Nanobody edits against an ABC transporter ATP-binding protein

The target is an ABC transporter ATP-binding protein from Desulfurellales: MILSASNIKKSFKSGKSETLVLNNINFNVEEGQMVAIMGVSGSGKSTLLHILGLLDEPDSGDVYFSGEKINFTDKKNLALLRNANIGFVFQFYSLINELSVLENVLLPTMINGIIKIDYAKELLLRVGINQEFFNKRSYNLSGGEKQRVAIARALINNPKVIITDEPTSNIDENNAKLLMSLLRDLQQSFNTTVVISTHSNKIARFCDTTYFLSEGVLTNEDNS

The starting nanobody, numbered sequentially along its chain, is: QVQLVESGGGLVQAGGSLRLSCAASGNFDELIIMGWYRQTPGSQRELVATIVLDSLFSAGNTNYVDSVKGRFTISGDNAKNTVYLQMSSLKPEDTAVYYCNLELVPLDGVLRTNYWGQGTQVTVSS

Every structure and binding effect described here is computed, not measured.

1. We begin by changing the binder's arginine 112 to glutamine, in CDR3, and predicted binding holds steady. Both side chains rest against target Ile96, which suggests that this contact does not need a positive charge.

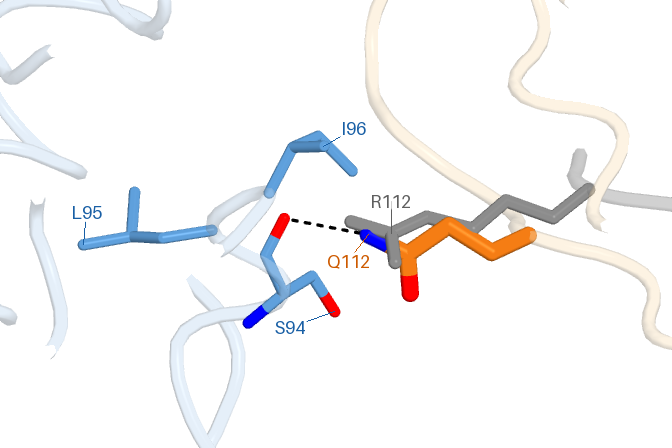
Arginine 112 (gray) to glutamine (orange), with target Ser94, Leu95 and Ile96 in blue. Here and below, any dashes link polar atoms that lie close in one sampled model; a bond that most other predictions lack is treated as absent in the text.

2. In CDR2, phenylalanine 57 to leucine leaves predicted binding about the same. The ring lies against target Glu103 and Met110. Leucine trades Met110 for target Leu102 and hydrogen-bonds to Glu103 through its backbone. These changes may cancel out, and we keep the starting design.

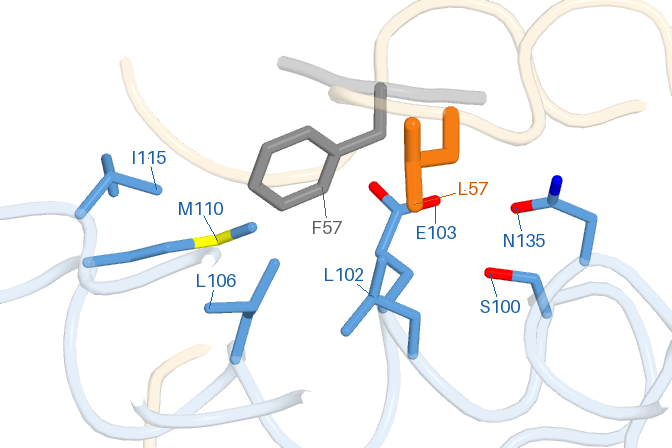
Phenylalanine 57 to leucine, near target Leu102, Glu103 and Met110.

3. This round combines isoleucine 33 to proline in CDR1, phenylalanine 57 to valine and arginine 112 to valine, for a large predicted loss. The original residues touch target Glu98, Glu103, Met110 and Ile96, but the variant cannot be placed reliably. Proline may strain the backbone, or the short valines may cover too little surface.

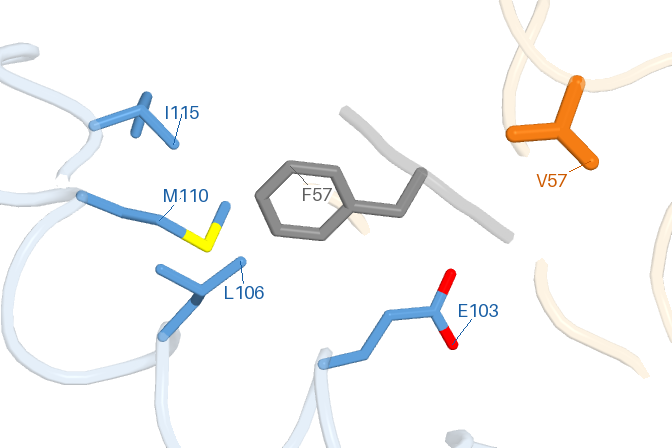
Phenylalanine 57 to valine, overlaid on the earlier pose beside target Glu103 and Met110.

4. Leucine 31 to tryptophan, serine 58 to aspartate and valine 110 to methionine, one edit per CDR, are predicted to diminish binding sharply. No dependable pose emerges. Binder Ser58 hydrogen-bonds to target Glu103, so aspartate might be repelled, though either bulkier replacement could also be responsible.

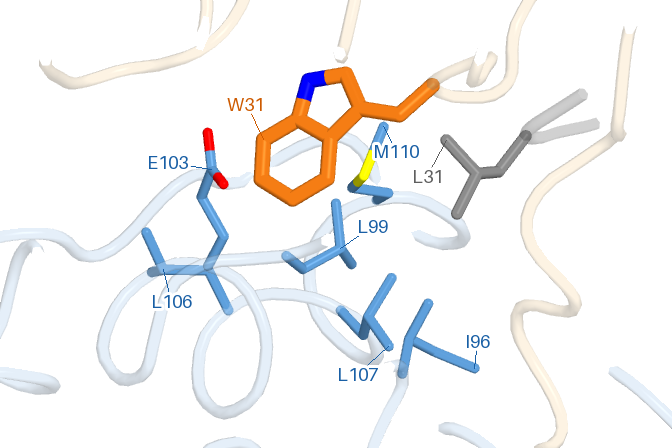
Leucine 31 to tryptophan, near target Ile96, Leu99 and Leu107.

5. Valine 110 to glycine, in CDR3, brings a predicted gain. Valine sits against target Leu55, Phe88 and Phe90, whereas glycine only grazes Leu55. Elsewhere, binder Phe57 picks up target Leu99 and Leu107, and binder Asn63 reaches target Glu98. Perhaps a smaller, more flexible residue lets the rest of the nanobody settle. This becomes the best design so far.

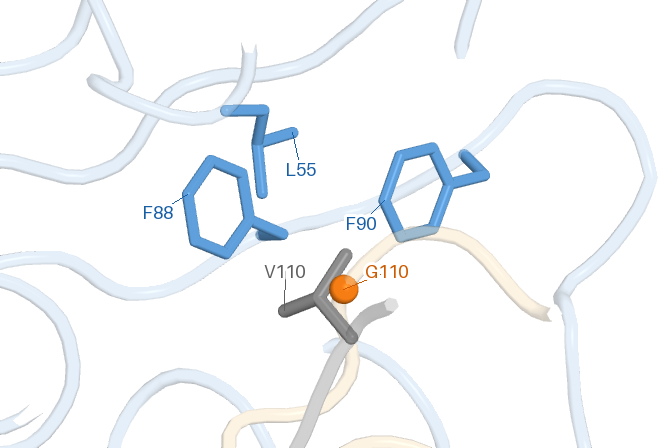
Valine 110 to glycine, with target Leu55, Phe88 and Phe90.

6. Changing the binder's leucine 107 to tyrosine, also in CDR3, is predicted to boost binding. Both residues meet target Leu107, Met110 and Ile111, and the broad ring plausibly covers this hydrophobic helical patch better. We carry tyrosine forward, although binder Asn61 loses its hydrogen bond to the backbone of target Glu98.

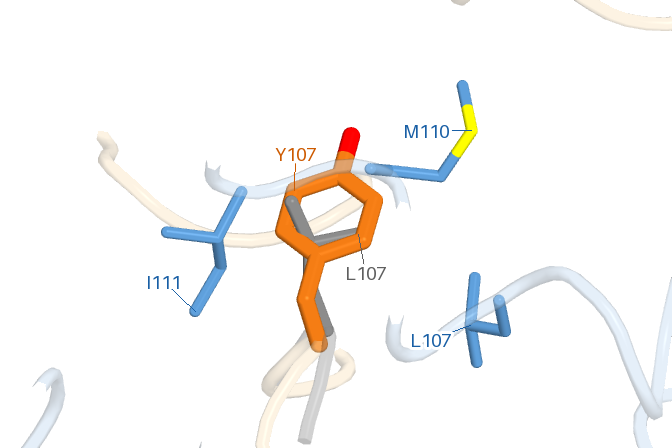
Leucine 107 to tyrosine, with target Leu107, Met110 and Ile111.

7. Aspartate 54 to serine and serine 58 to valine in CDR2, with proline 106 to alanine in CDR3, give a predicted gain. Where Ser58 now only brushes target Glu103, valine nestles against Leu99, Glu103 and Met110, a largely nonpolar setting that seems to suit it. Binder position 54 loses a faint contact with target Met110, and 106 still skims target Leu107. Binder Asn61 recovers its hydrogen bond, and the Gly109 backbone forms one with target Ser94. This round cannot separate the three edits, and all are kept.

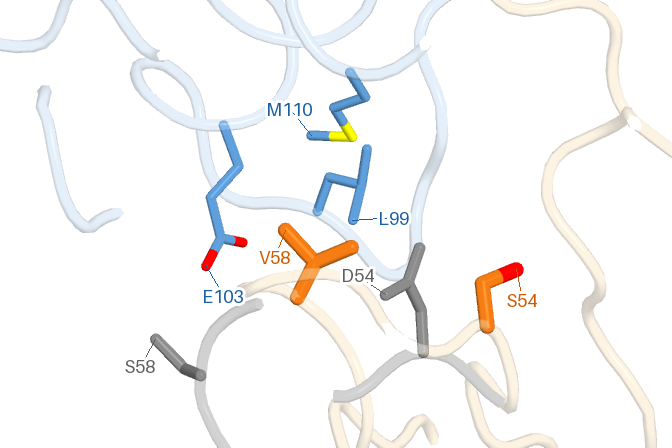
Serine 58 to valine and aspartate 54 to serine, with the old binder overlaid on the new pose near target Leu99, Glu103 and Met110.

8. Next come leucine 56 to aspartate in CDR2, and glycine 109 to threonine and asparagine 114 to histidine in CDR3, which together are predicted to boost binding. Threonine reaches target Leu55, Phe88 and Phe90, the patch once covered by binder Val110, and the backbone hydrogen bond at 109 moves from target Ser94 to Arg153. Position 56 gives up target Met110, while 114 has no stable contact before or after. Threonine is the likeliest contributor, though it is not tested alone. All three join the best design so far.

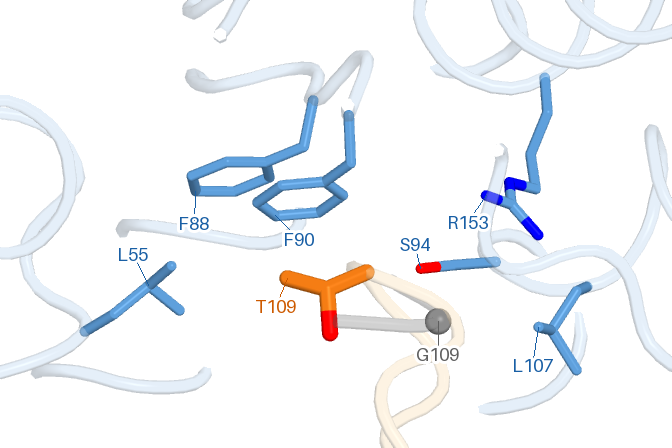
Glycine 109 to threonine, with target Leu55, Phe88, Phe90 and Arg153.

9. Leucine 31 to asparagine, threonine 50 to isoleucine and tyrosine 107 to phenylalanine produce a large predicted loss. Without a trustworthy pose, the cause is uncertain. In CDR2, Thr50 hydrogen-bonds to target Glu98, which an isoleucine side chain cannot do. The other edits remove the tyrosine hydroxyl and put a polar group near target Leu99 and Leu107.

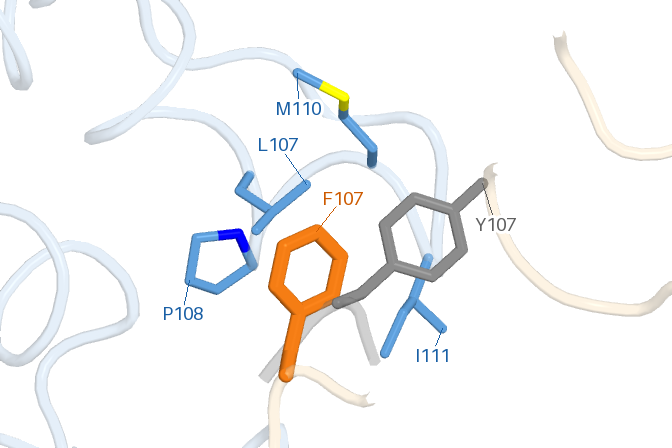
Tyrosine 107 to phenylalanine, overlaid on the earlier pose beside target Leu107, Met110 and Ile111.

10. With valine 58 to serine, alanine 106 to proline and tyrosine 107 to leucine, the predicted loss is large. Serine only grazes target Leu99 and Glu103 and misses Met110, while proline makes no lasting contact. Leucine keeps tyrosine's partners, so any cost there may lie in how fully it covers them.

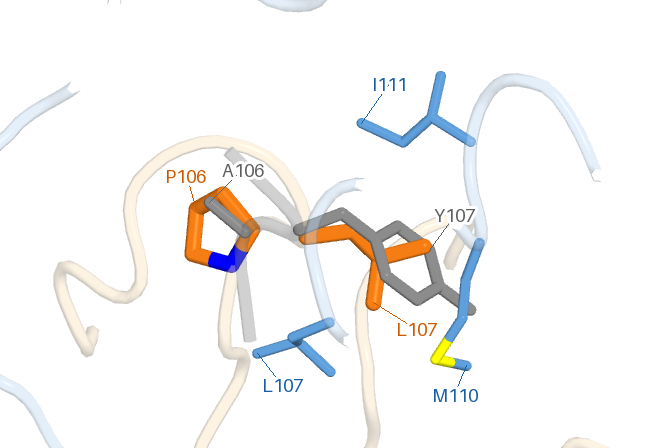
Tyrosine 107 to leucine and alanine 106 to proline, with target Leu107, Met110 and Ile111.

11. Threonine 50 to asparagine, tyrosine 107 to tryptophan and leucine 111 to glutamate are predicted to diminish binding greatly. The pose shifts. Asparagine loses the hydrogen bond to target Glu98, and tryptophan leaves target Met110 while reaching Arg82, Asn83 and Pro108. In CDR3, charged glutamate abandons leucine's nonpolar contact with target Phe90. Any of these could contribute.

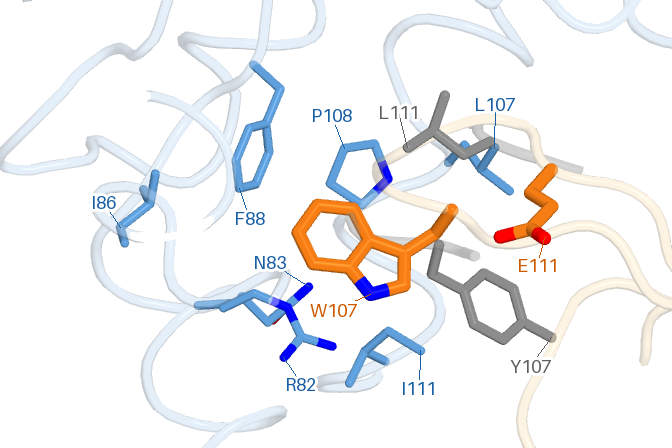
Tyrosine 107 to tryptophan and leucine 111 to glutamate, with target Arg82, Asn83, Leu107 and Ile111.

12. This round changes threonine 109 to tryptophan, and the result is a predicted loss. The large ring touches target Phe88, Pro108, Arg153 and Ala154 and hydrogen-bonds to the Ile86 backbone. However, it gives up target Leu55, Phe90 and the backbone hydrogen bond to Arg153. A compact residue appears to fit this spot better.

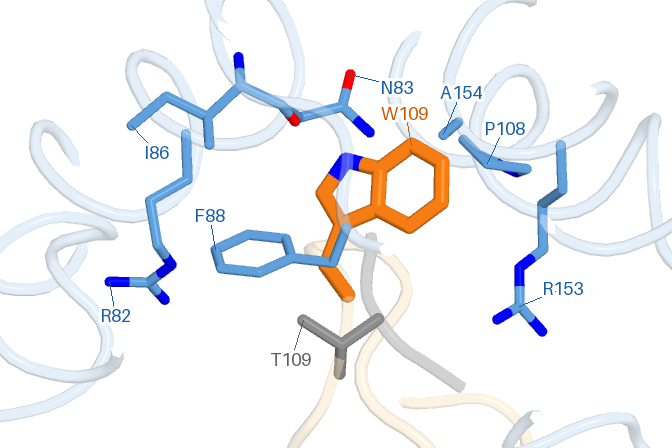
Threonine 109 to tryptophan, with target Ile86, Phe88, Pro108 and Arg153.

13. Threonine 50 to glutamine, tyrosine 107 to arginine and glycine 110 to leucine lead to a large predicted loss. The variant has no convincing pose, so we can only infer why. Glutamine may be too long to bond with target Glu98, arginine brings charge to a hydrophobic patch, and leucine may crowd the loop.

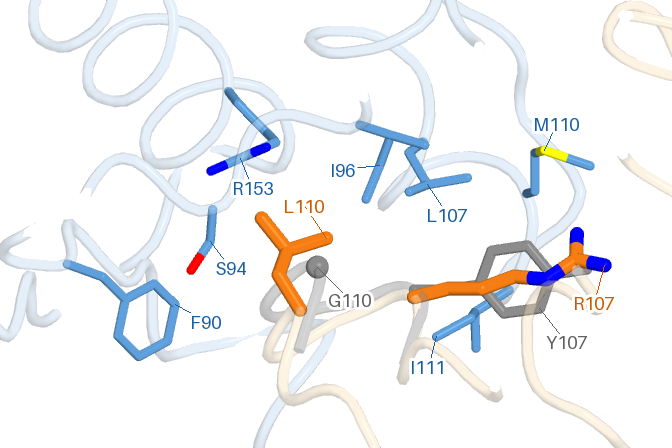
Tyrosine 107 to arginine and glycine 110 to leucine, with target Ser94, Leu107, Met110 and Ile111.

14. Valine 58 to serine, alone, is predicted to diminish binding. Close contact with target Leu99, Glu103 and Met110 dwindles to a light touch on the first two, and a new contact between binder Asp56 and target Met110 apparently does not compensate. This isolates a contribution from valine, probably through its nonpolar bulk.

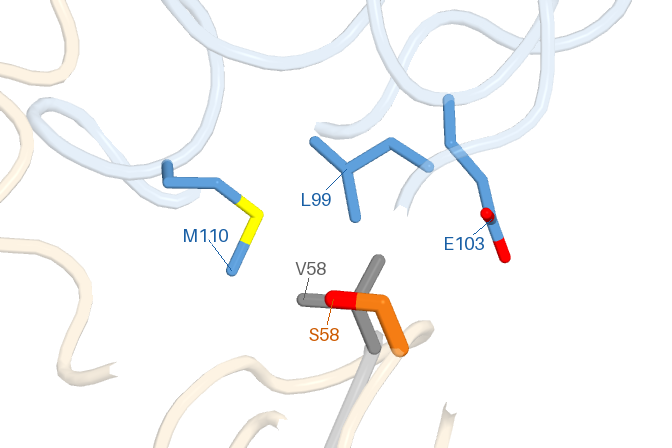
Valine 58 to serine, with target Leu99, Glu103 and Met110.

15. Combining valine 58 to serine, alanine 106 to proline and glycine 110 to valine gives a predicted loss. Positions 58 and 106 loosen as in round 10. Binder Val110 meets target Leu107 and Arg153 and makes a backbone hydrogen bond to Ser94, but neighbouring Thr109 loses target Phe88, Phe90 and its bond to Arg153. Since serine alone gives a similar loss, the effect of Val110 is unclear. Round 10 shares two of these edits and fares worse, hinting that binder Tyr107 matters.

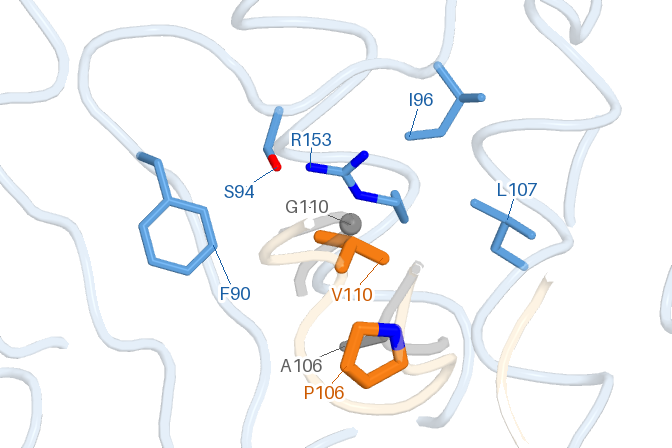
Glycine 110 to valine and alanine 106 to proline, with target Ser94, Leu107 and Arg153.

16. Leucine 111 to isoleucine leaves predicted binding essentially unchanged. Both lean on target Phe90, which seems to accept either branched hydrophobic shape. Leucine stays.

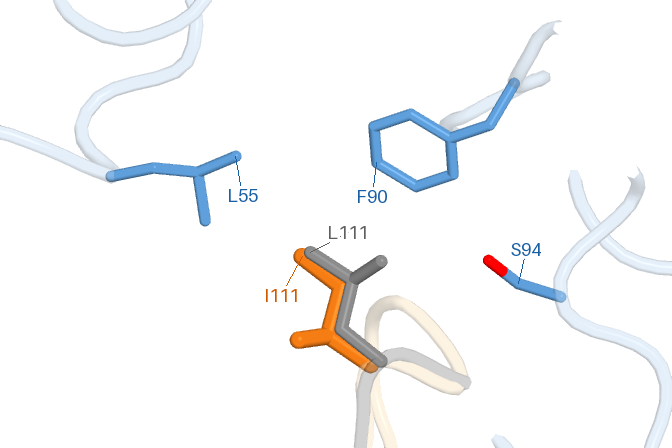
Leucine 111 to isoleucine, with target Leu55, Phe90 and Ser94.

The best design overall comes from round 8 and is a large predicted gain over the start. It carries Ser54, Asp56, Val58, Ala106, Tyr107, Thr109, Gly110 and His114: QVQLVESGGGLVQAGGSLRLSCAASGNFDELIIMGWYRQTPGSQRELVATIVLSSDFVAGNTNYVDSVKGRFTISGDNAKNTVYLQMSSLKPEDTAVYYCNLELVAYDTGLRTHYWGQGTQVTVSS

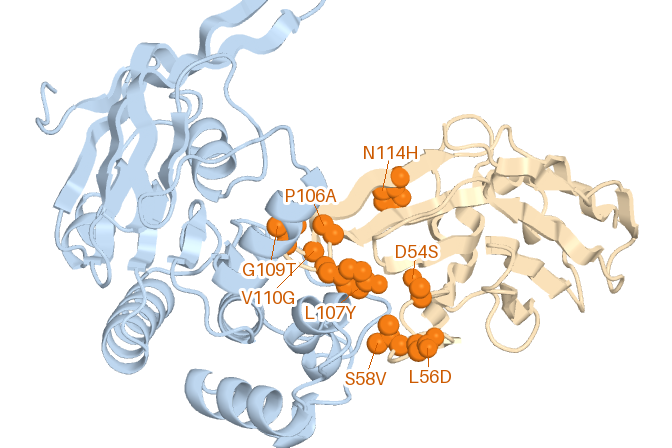
The whole final complex, with the target pale blue, the binder pale orange and side chains that differ from the start as orange spheres.

So what does this target want? The predictions favor hydrophobic cover around its Met110. Binder Val58 provides a small nonpolar side chain against target Leu99, Glu103 and Met110, and binder Tyr107 lays a ring over target Leu107, Met110 and Ile111. Binder Phe57 extends that cover to target Leu106, Ile115 and Ile117. At the target's Leu55, Phe88 and Phe90 patch, they favor a compact binder Thr109, with glycine at 110 and leucine or isoleucine at 111.

The favored design also keeps its polar anchors. Binder Thr50 and Asn61 hydrogen-bond to target Glu98, binder Asp108 forms a salt bridge with target Arg82, and the backbones of binder Thr62 and Thr109 bond to target Arg137 and Arg153, respectively. The predictions argue against serine at binder position 58 and tryptophan at 109. More tentatively, because these edits appear only in combinations, they discourage replacing Thr50 or placing a charge at 58, 107 or 111.